User: The target is a WYL domain-containing protein from Halalkalibacter.

Target sequence: MEILLKRSVNSALKLEMIYQANDGCISQRVITVRSYNEQHLIAYCHVRKQKRMFRRDSVLSLSKYDLRDSSRMVN

Starting nanobody, numbered sequentially: EVQLVESGGGLVQAGGSLRLFCAASGFTVSNYNMAWLRQAPGKRREWVALILRDGTTLYADSVKDRFTISRDNAKNTVSLQMNSLKPEDTAIYFCARLVIGEPALWGQGTQVTVSS

Folding the sequences together gives this model.
Amino acid sequence: MEILLKRSVNSALKLEMIYQANDGCISQRVITVRSYNEQHLIAYCHVRKQKRMFRRDSVLSLSKYDLRDSSRMVN
Amino acid sequence: EVQLVESGGGLVQAGGSLRLFCAASGFTVSNYNMAWLRQAPGKRREWVALILRDGTTLYADSVKDRFTISRDNAKNTVSLQMNSLKPEDTAIYFCARLVIGEPALWGQGTQVTVSS
């Protein structure tokens, strides 16, 4: 998802990421990418309010964040 | 109360098939990204398949082309069709609901045992 990474860096576009940690746990996060290379990305995690490093090979899904869809998913 | 209950596991010969089911209560499955994961003895829990809200499906390389995730919105279930089963597919299989910024909701799991 090279296009999304570039847009997030350049325009602060919020992304929805599904990520698998080394322990096998899966998380769904809203991020803004600060920088990236071929192996890693550094992103601000909006729920945790922290900047984190993530491995690119552990990103299971990356898409644009849609607040309307997130509102509908909460019951 | 929000719950997930997995079923359909069992003992099967290598090369066989099983279909797992995940029944959801307290929420609508089509409003969430849903996953199947598995945990084999002595191993960490690993992802198997994802179904996104928009219907997009994703698979771990180890199960690609053998497993199919799907959902039935009328029954509020997610299922996993497992074909060409191998002994290394032996694990407890868990259904999970993903929510932004929260730990995933997991069911109790269903045991799949594949004998050679």

Reply: The structures and outcomes discussed here are computed predictions, plausible but not verified by measurement.

User: The first mutant changes the binder's G to M at position 26, N to T at position 31 and R to Y at position 53. Only R53 has a steady contact, a salt bridge to target D69. Would you expect these substitutions to help the binder engage?

Reply: No, they should hinder engagement, so the starting design remains the incumbent. Y53 hydrogen-bonds to target D69 and lies against S71, which binder T31 grazes. Losing the charge pair may be the cost, though no substitution is isolated.

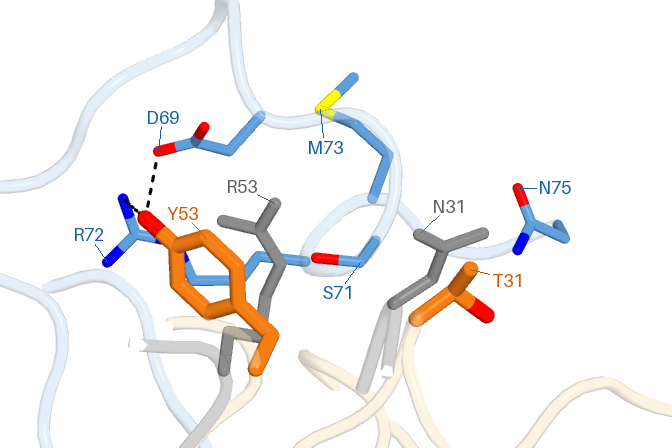
R to Y at position 53 and N to T at position 31 near target D69 and S71, with old side chains gray, new ones orange and target residues blue. Each close-up shows one of several predicted models, with close polar atoms joined by dashes; the text goes by what most predictions agree on, which may be fewer bonds.

User: Take F to I at position 27, N to S at position 33 and L to R at position 98. F27 has no steady partner, N33 hydrogen-bonds to target E16 and Q28 and touches I18, and L98 rests on target I18, I26 and Q28. How well does this mutant bind?

Reply: Probably far less well than before. No reliable binding arrangement emerges. Serine may be too short for asparagine's bonds, and arginine brings charge to a largely nonpolar patch.

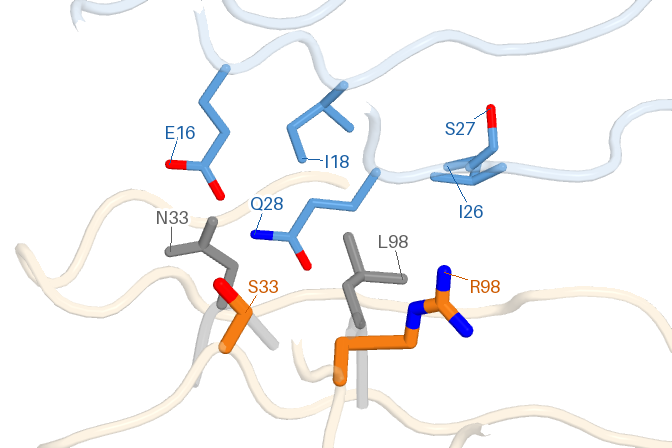
L to R at position 98 and N to S at position 33, with target E16, I18, I26 and Q28.

User: How does Y to I at position 32, with N to L at position 33, stack up against the incumbent? Y32 has no stable contact, while N33 bonds to target E16 and Q28.

Reply: Far behind it in predicted binding, with no dependable placement. Leucine is about asparagine's size but lacks its amide, suggesting that the hydrogen bonds matter, although position 32 could contribute.

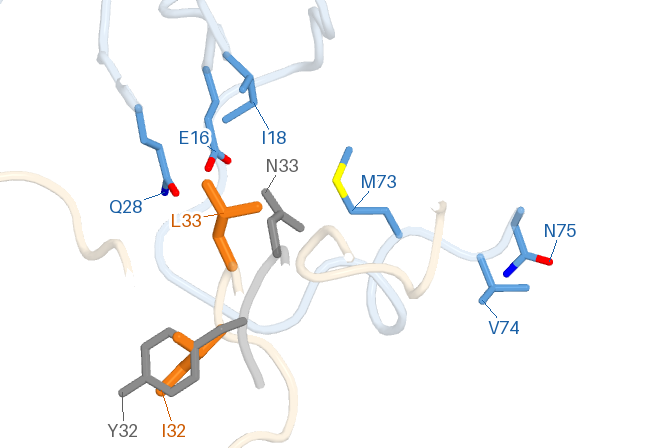
N to L at position 33 and Y to I at position 32, with target E16, I18 and Q28.

User: Any binding benefit from N to W at position 33 alone, replacing that same partner of target E16 and Q28?

Reply: None. It is a large predicted liability, leaving the binder's placement uncertain. This site appears to need a compact amide that can both donate and accept hydrogen bonds.

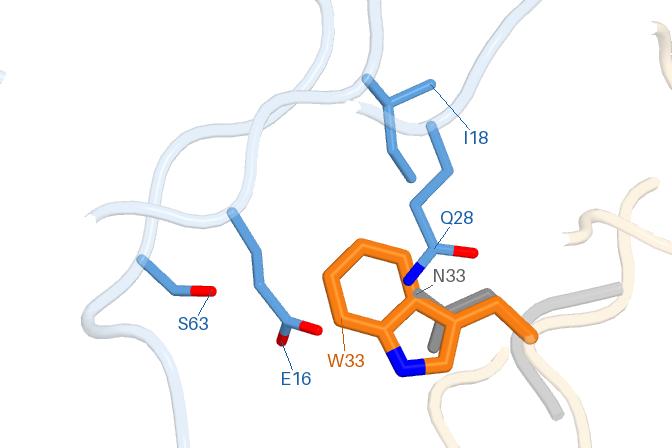
N to W at position 33, with target E16, I18 and Q28.

User: Would you expect T to L at position 57 and I to T at position 100 to help? T57 has no steady contact, and I100 sits against target Q28, V30 and Y65.

Reply: Yes, they should help, and this mutant becomes the incumbent. T100 hydrogen-bonds to target Q28 and nestles against R29 and V30. Threonine keeps a branched shape while adding a hydroxyl, which plausibly suits this partly polar spot. L57 makes no lasting contact, but its contribution cannot be separated.

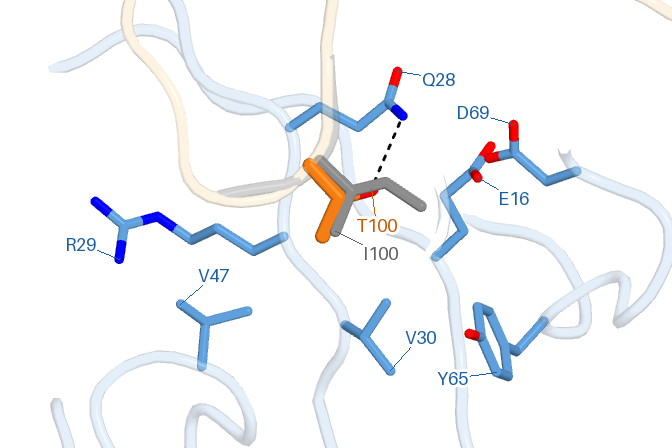
I to T at position 100, with target Q28, R29, V30 and Y65.

User: Binder L98 covers target I18, I26 and Q28, and binder T100 bonds to that Q28. After L to W at position 98 and T to N at position 100, how well does it bind?

Reply: Probably much less well, and no trustworthy complex results. Tryptophan may crowd the surface, or asparagine may fit poorly where threonine does.

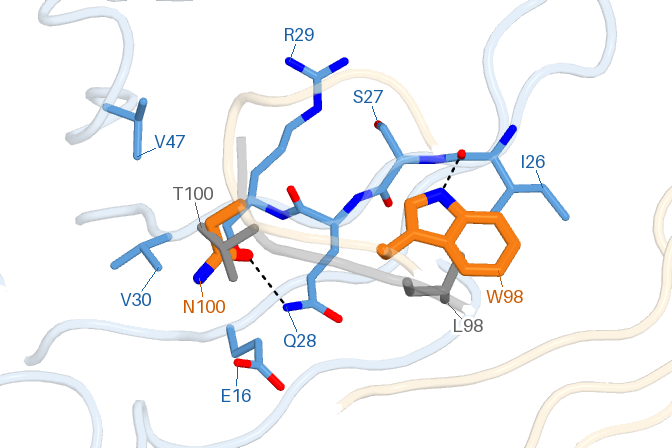
T to N at position 100 and L to W at position 98, with target I26, Q28 and V30.

User: Binder G101 makes a backbone-to-backbone hydrogen bond with target Q28. How does G to R at position 101 compare with the incumbent?

Reply: It is predicted to fall behind. R101 loses that bond and only brushes target V47, while the binder's bonds to target N22 and Q20 also disappear. Glycine's flexibility may let the loop approach the target strand.

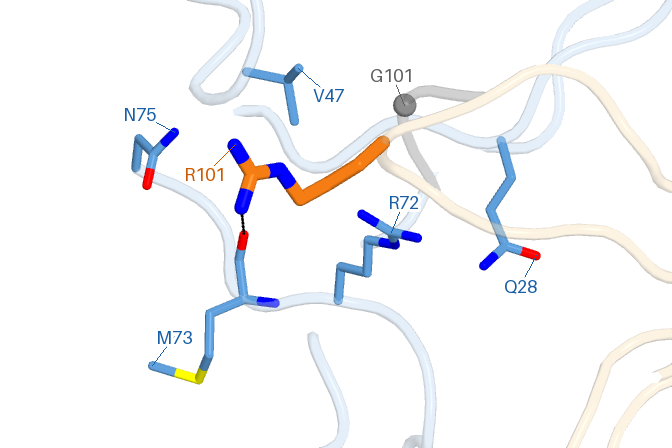
G to R at position 101, with target Q28 and V47.

User: Any benefit from L to A at position 52? L52 only skims target I18 and S61.

Reply: None, and the predicted penalty is large. A52 has no steady contact, the binder shifts, and contacts with target N22 and Q20 are lost. Leucine's faint contacts hardly explain so much, but it may support the binding face's shape.

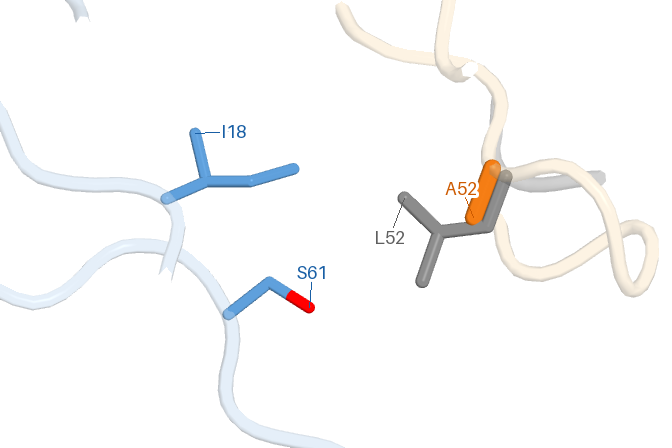
L to A at position 52, with target I18 and S61.

User: Would you expect T to L at position 100 to help? T100 bonds to target Q28 and touches R29 and V30.

Reply: No, it should greatly hinder engagement. L100 still meets target R29 and V30, but the Q28 bond goes, as do binder contacts with target Q20 and S61. This suggests that nonpolar packing cannot replace threonine's small, hydrogen-bonding side chain.

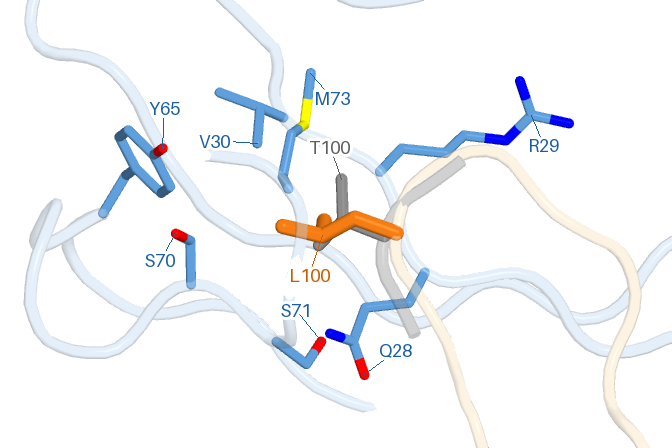
T to L at position 100, with target Q28, R29 and V30.

User: Consider Y to G at position 32, E to R at position 102 and A to W at position 104. Y32 and E102 lack steady contacts, and A104 grazes target I26. How well does this mutant bind?

Reply: Probably better than before, making it the incumbent. W104 lies against target I26, as do binder W47 and L50, while binder L58 reaches target L60. Binder L37 leaves target I26, and binder R44 leaves target N22. The broad ring may improve nonpolar coverage, though G32 and R102, neither in steady contact, could also matter.

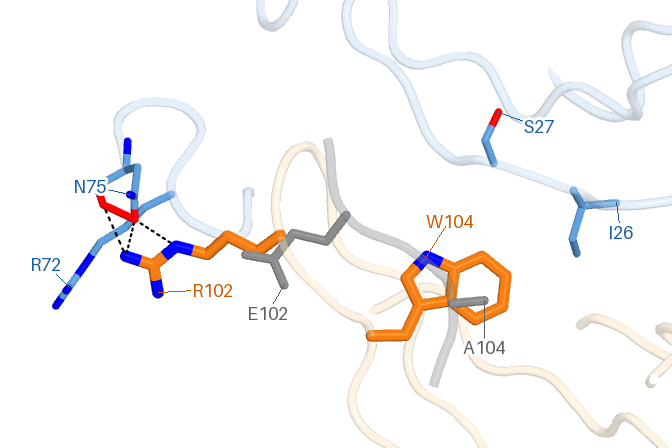
E to R at position 102 and A to W at position 104, with target I26, S27, R72 and N75.

User: Binder V99 lightly touches target Q28. How does V to A at position 99 stack up?

Reply: Ahead in predicted binding, so it takes over as incumbent. A99 still only grazes target Q28, but binder T100 gains a bond to that residue's backbone. Binder L52 settles onto target I18, while binder R53 stops resting on target D69. The smaller side chain perhaps lets its neighbors seat better.

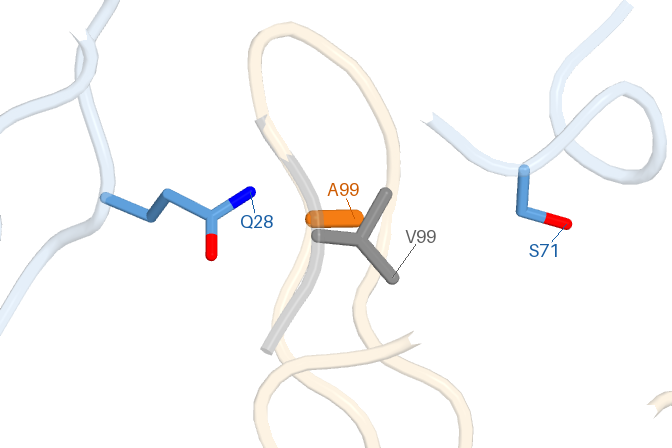
V to A at position 99, with target Q28 and S71.

User: Any binding benefit from L to Y at position 50, where leucine rests against target I26?

Reply: None. It is expected to be a severe liability, with no reliable docking. Tyrosine's larger, polar-tipped ring probably does not fit this nonpolar space.

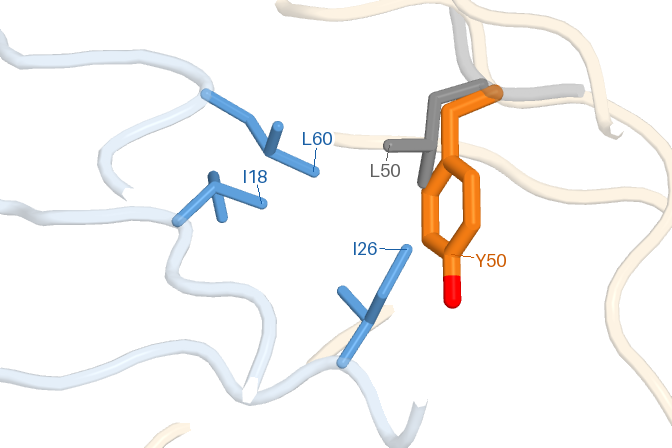
L to Y at position 50, with target I18, I26 and L60.

User: Would you expect R to H at position 53 and L to Q at position 98 to help? R53 now forms a salt bridge with target E16, and L98 contacts target I18 and Q28.

Reply: No, they should hinder engagement badly, and the binder has no convincing placement. Histidine is shorter than arginine and mostly neutral, while glutamine brings polarity beside target I18. Either could be responsible.

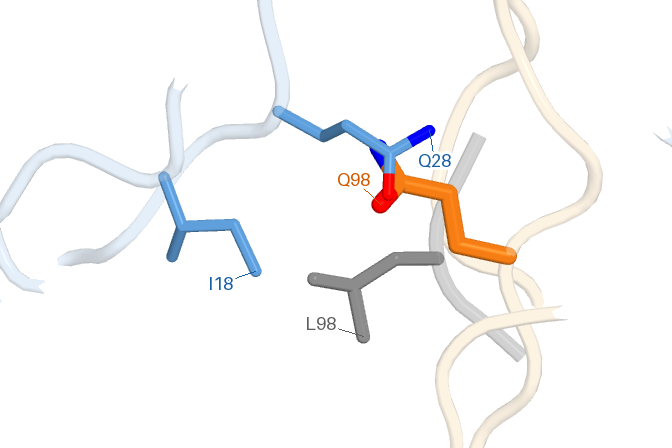
L to Q at position 98, overlaid on the incumbent's pose, with target I18 and Q28.

User: After only L to V at position 98, shortening the side chain that meets target I18 and Q28, how well does it bind?

Reply: Probably less well than before. V98 keeps target Q28 but misses I18, which binder N33 and L52 also release as the binder shifts. New salt bridges from binder R53 to target D66 and D69 apparently cannot compensate. Leucine's reach seems important.

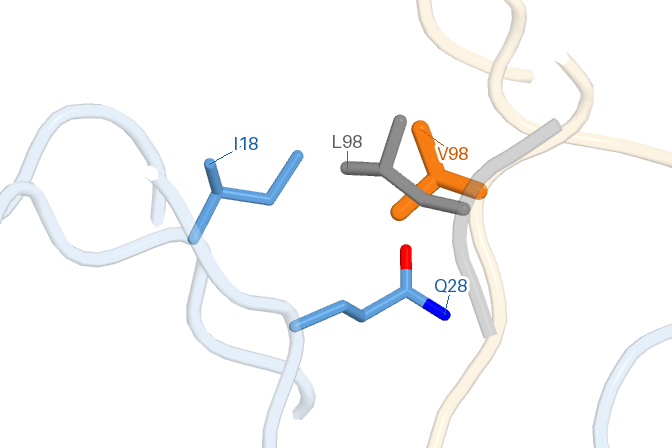
L to V at position 98, with target I18 and Q28.

User: How does F to L at position 27, with W to Y at position 104, compare with the incumbent? F27 has no stable contact, and W104 leans on target I26.

Reply: Behind it, by prediction. Y104 keeps that contact and hydrogen-bonds to the backbone of target I26 and S27, while L27 stays unengaged. However, binder L52 loses target I18, and binder T100 loses its bond to the target Q28 backbone. These losses may outweigh the new bonds.

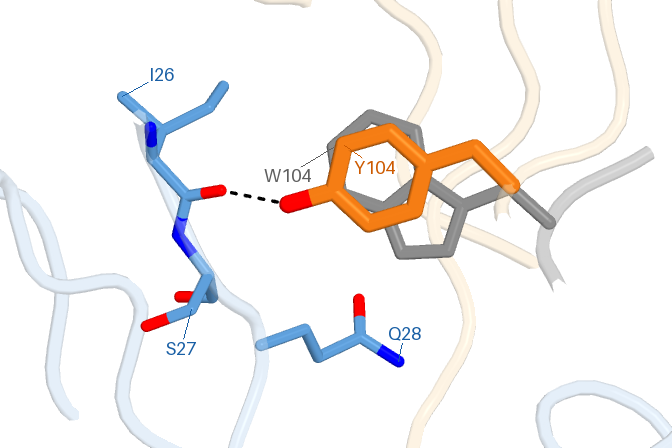
W to Y at position 104, with target I26, S27 and Q28.

User: Any benefit from F to L at position 27, L to H at position 98 and A to P at position 99? F27 lacks a steady partner, L98 meets target I18 and Q28, and A99 brushes the latter.

Reply: None. The predicted harm is large, with no credible bound arrangement. Histidine may suit target I18 poorly, and proline could distort the binder's loop.

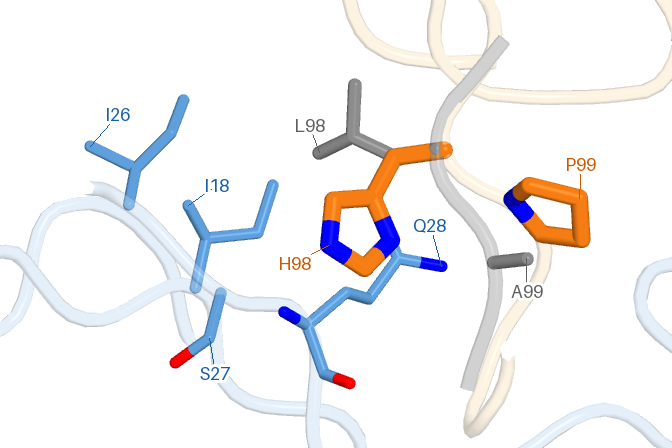
L to H at position 98 and A to P at position 99, with target I18, I26 and Q28.

User: Would you expect help from G to N at position 26, F to L at position 27 and L to F at position 58? Only L58 has a steady contact, with target L60.

Reply: No, engagement should suffer greatly. F58 touches target L60 and S61, binder N26 and L27 remain unengaged, and binder L52 loses target I18. The ring might disturb nearby packing, but the contacts do not explain so large a drop.

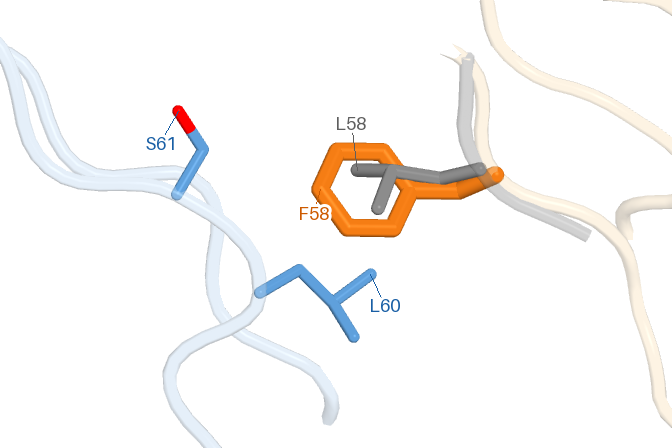
L to F at position 58, with target L60 and S61.

User: Take G to W at position 26, R to F at position 102 and W to Y at position 104. G26 has no steady contact, R102 skims target M73, V74 and N75, and W104 covers target I26. How well does this mutant bind?

Reply: Probably far less well. Y104 touches target I26 and bonds to its backbone, but binder L52 and T100 again lose target I18 and the Q28 backbone, respectively. W26 and F102 find no steady partners, so the size of the decline is unexplained.

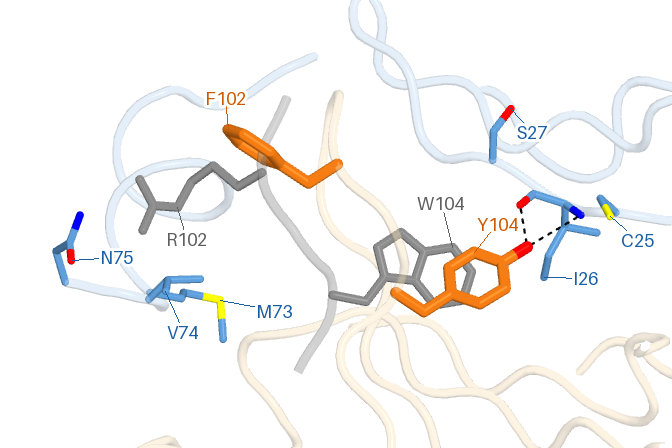
W to Y at position 104 and R to F at position 102, with target I26, M73, V74 and N75.

User: Which design is best overall?

Reply: The incumbent, predicted to bind far better than the start, with a confidently modelled interface. It carries Y to G at position 32, T to L at position 57, V to A at position 99, I to T at position 100, E to R at position 102 and A to W at position 104.

Final sequence: EVQLVESGGGLVQAGGSLRLFCAASGFTVSNGNMAWLRQAPGKRREWVALILRDGTLLYADSVKDRFTISRDNAKNTVSLQMNSLKPEDTAIYFCARLATGRPWLWGQGTQVTVSS

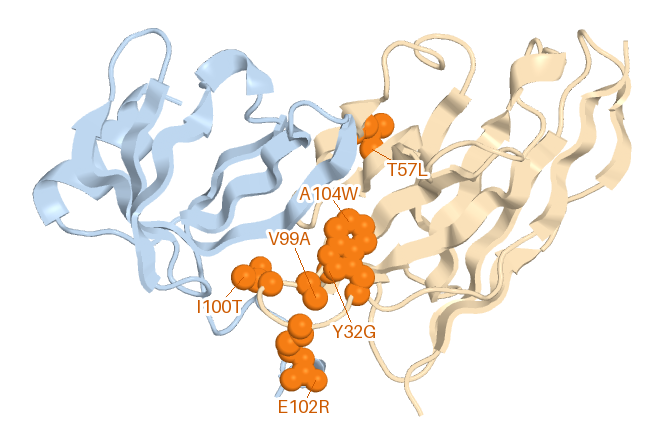
The whole final complex, target pale blue and binder pale orange, with side chains that differ from the start as orange spheres.

User: What does this target want from a binder?

Reply: The predictions favor nonpolar cover for the target's strands: binder L52 and L98 on target I18, binder W47, L50 and W104 on target I26, and binder W47 and L58 on target L60. They also favor compact hydrogen-bonding partners for target Q28, namely binder N33 and T100, the latter flanked by small A99 and G101. Binder R44 and R53 supply positive charges for target D23 and E16.

They argue against replacing the binder's N33 or G101, shortening L52 or L98, or putting tyrosine at 50 or leucine at 100. Polar or bulky residues at 98 and tyrosine at 104 also look unfavorable, though they appear only alongside other substitutions.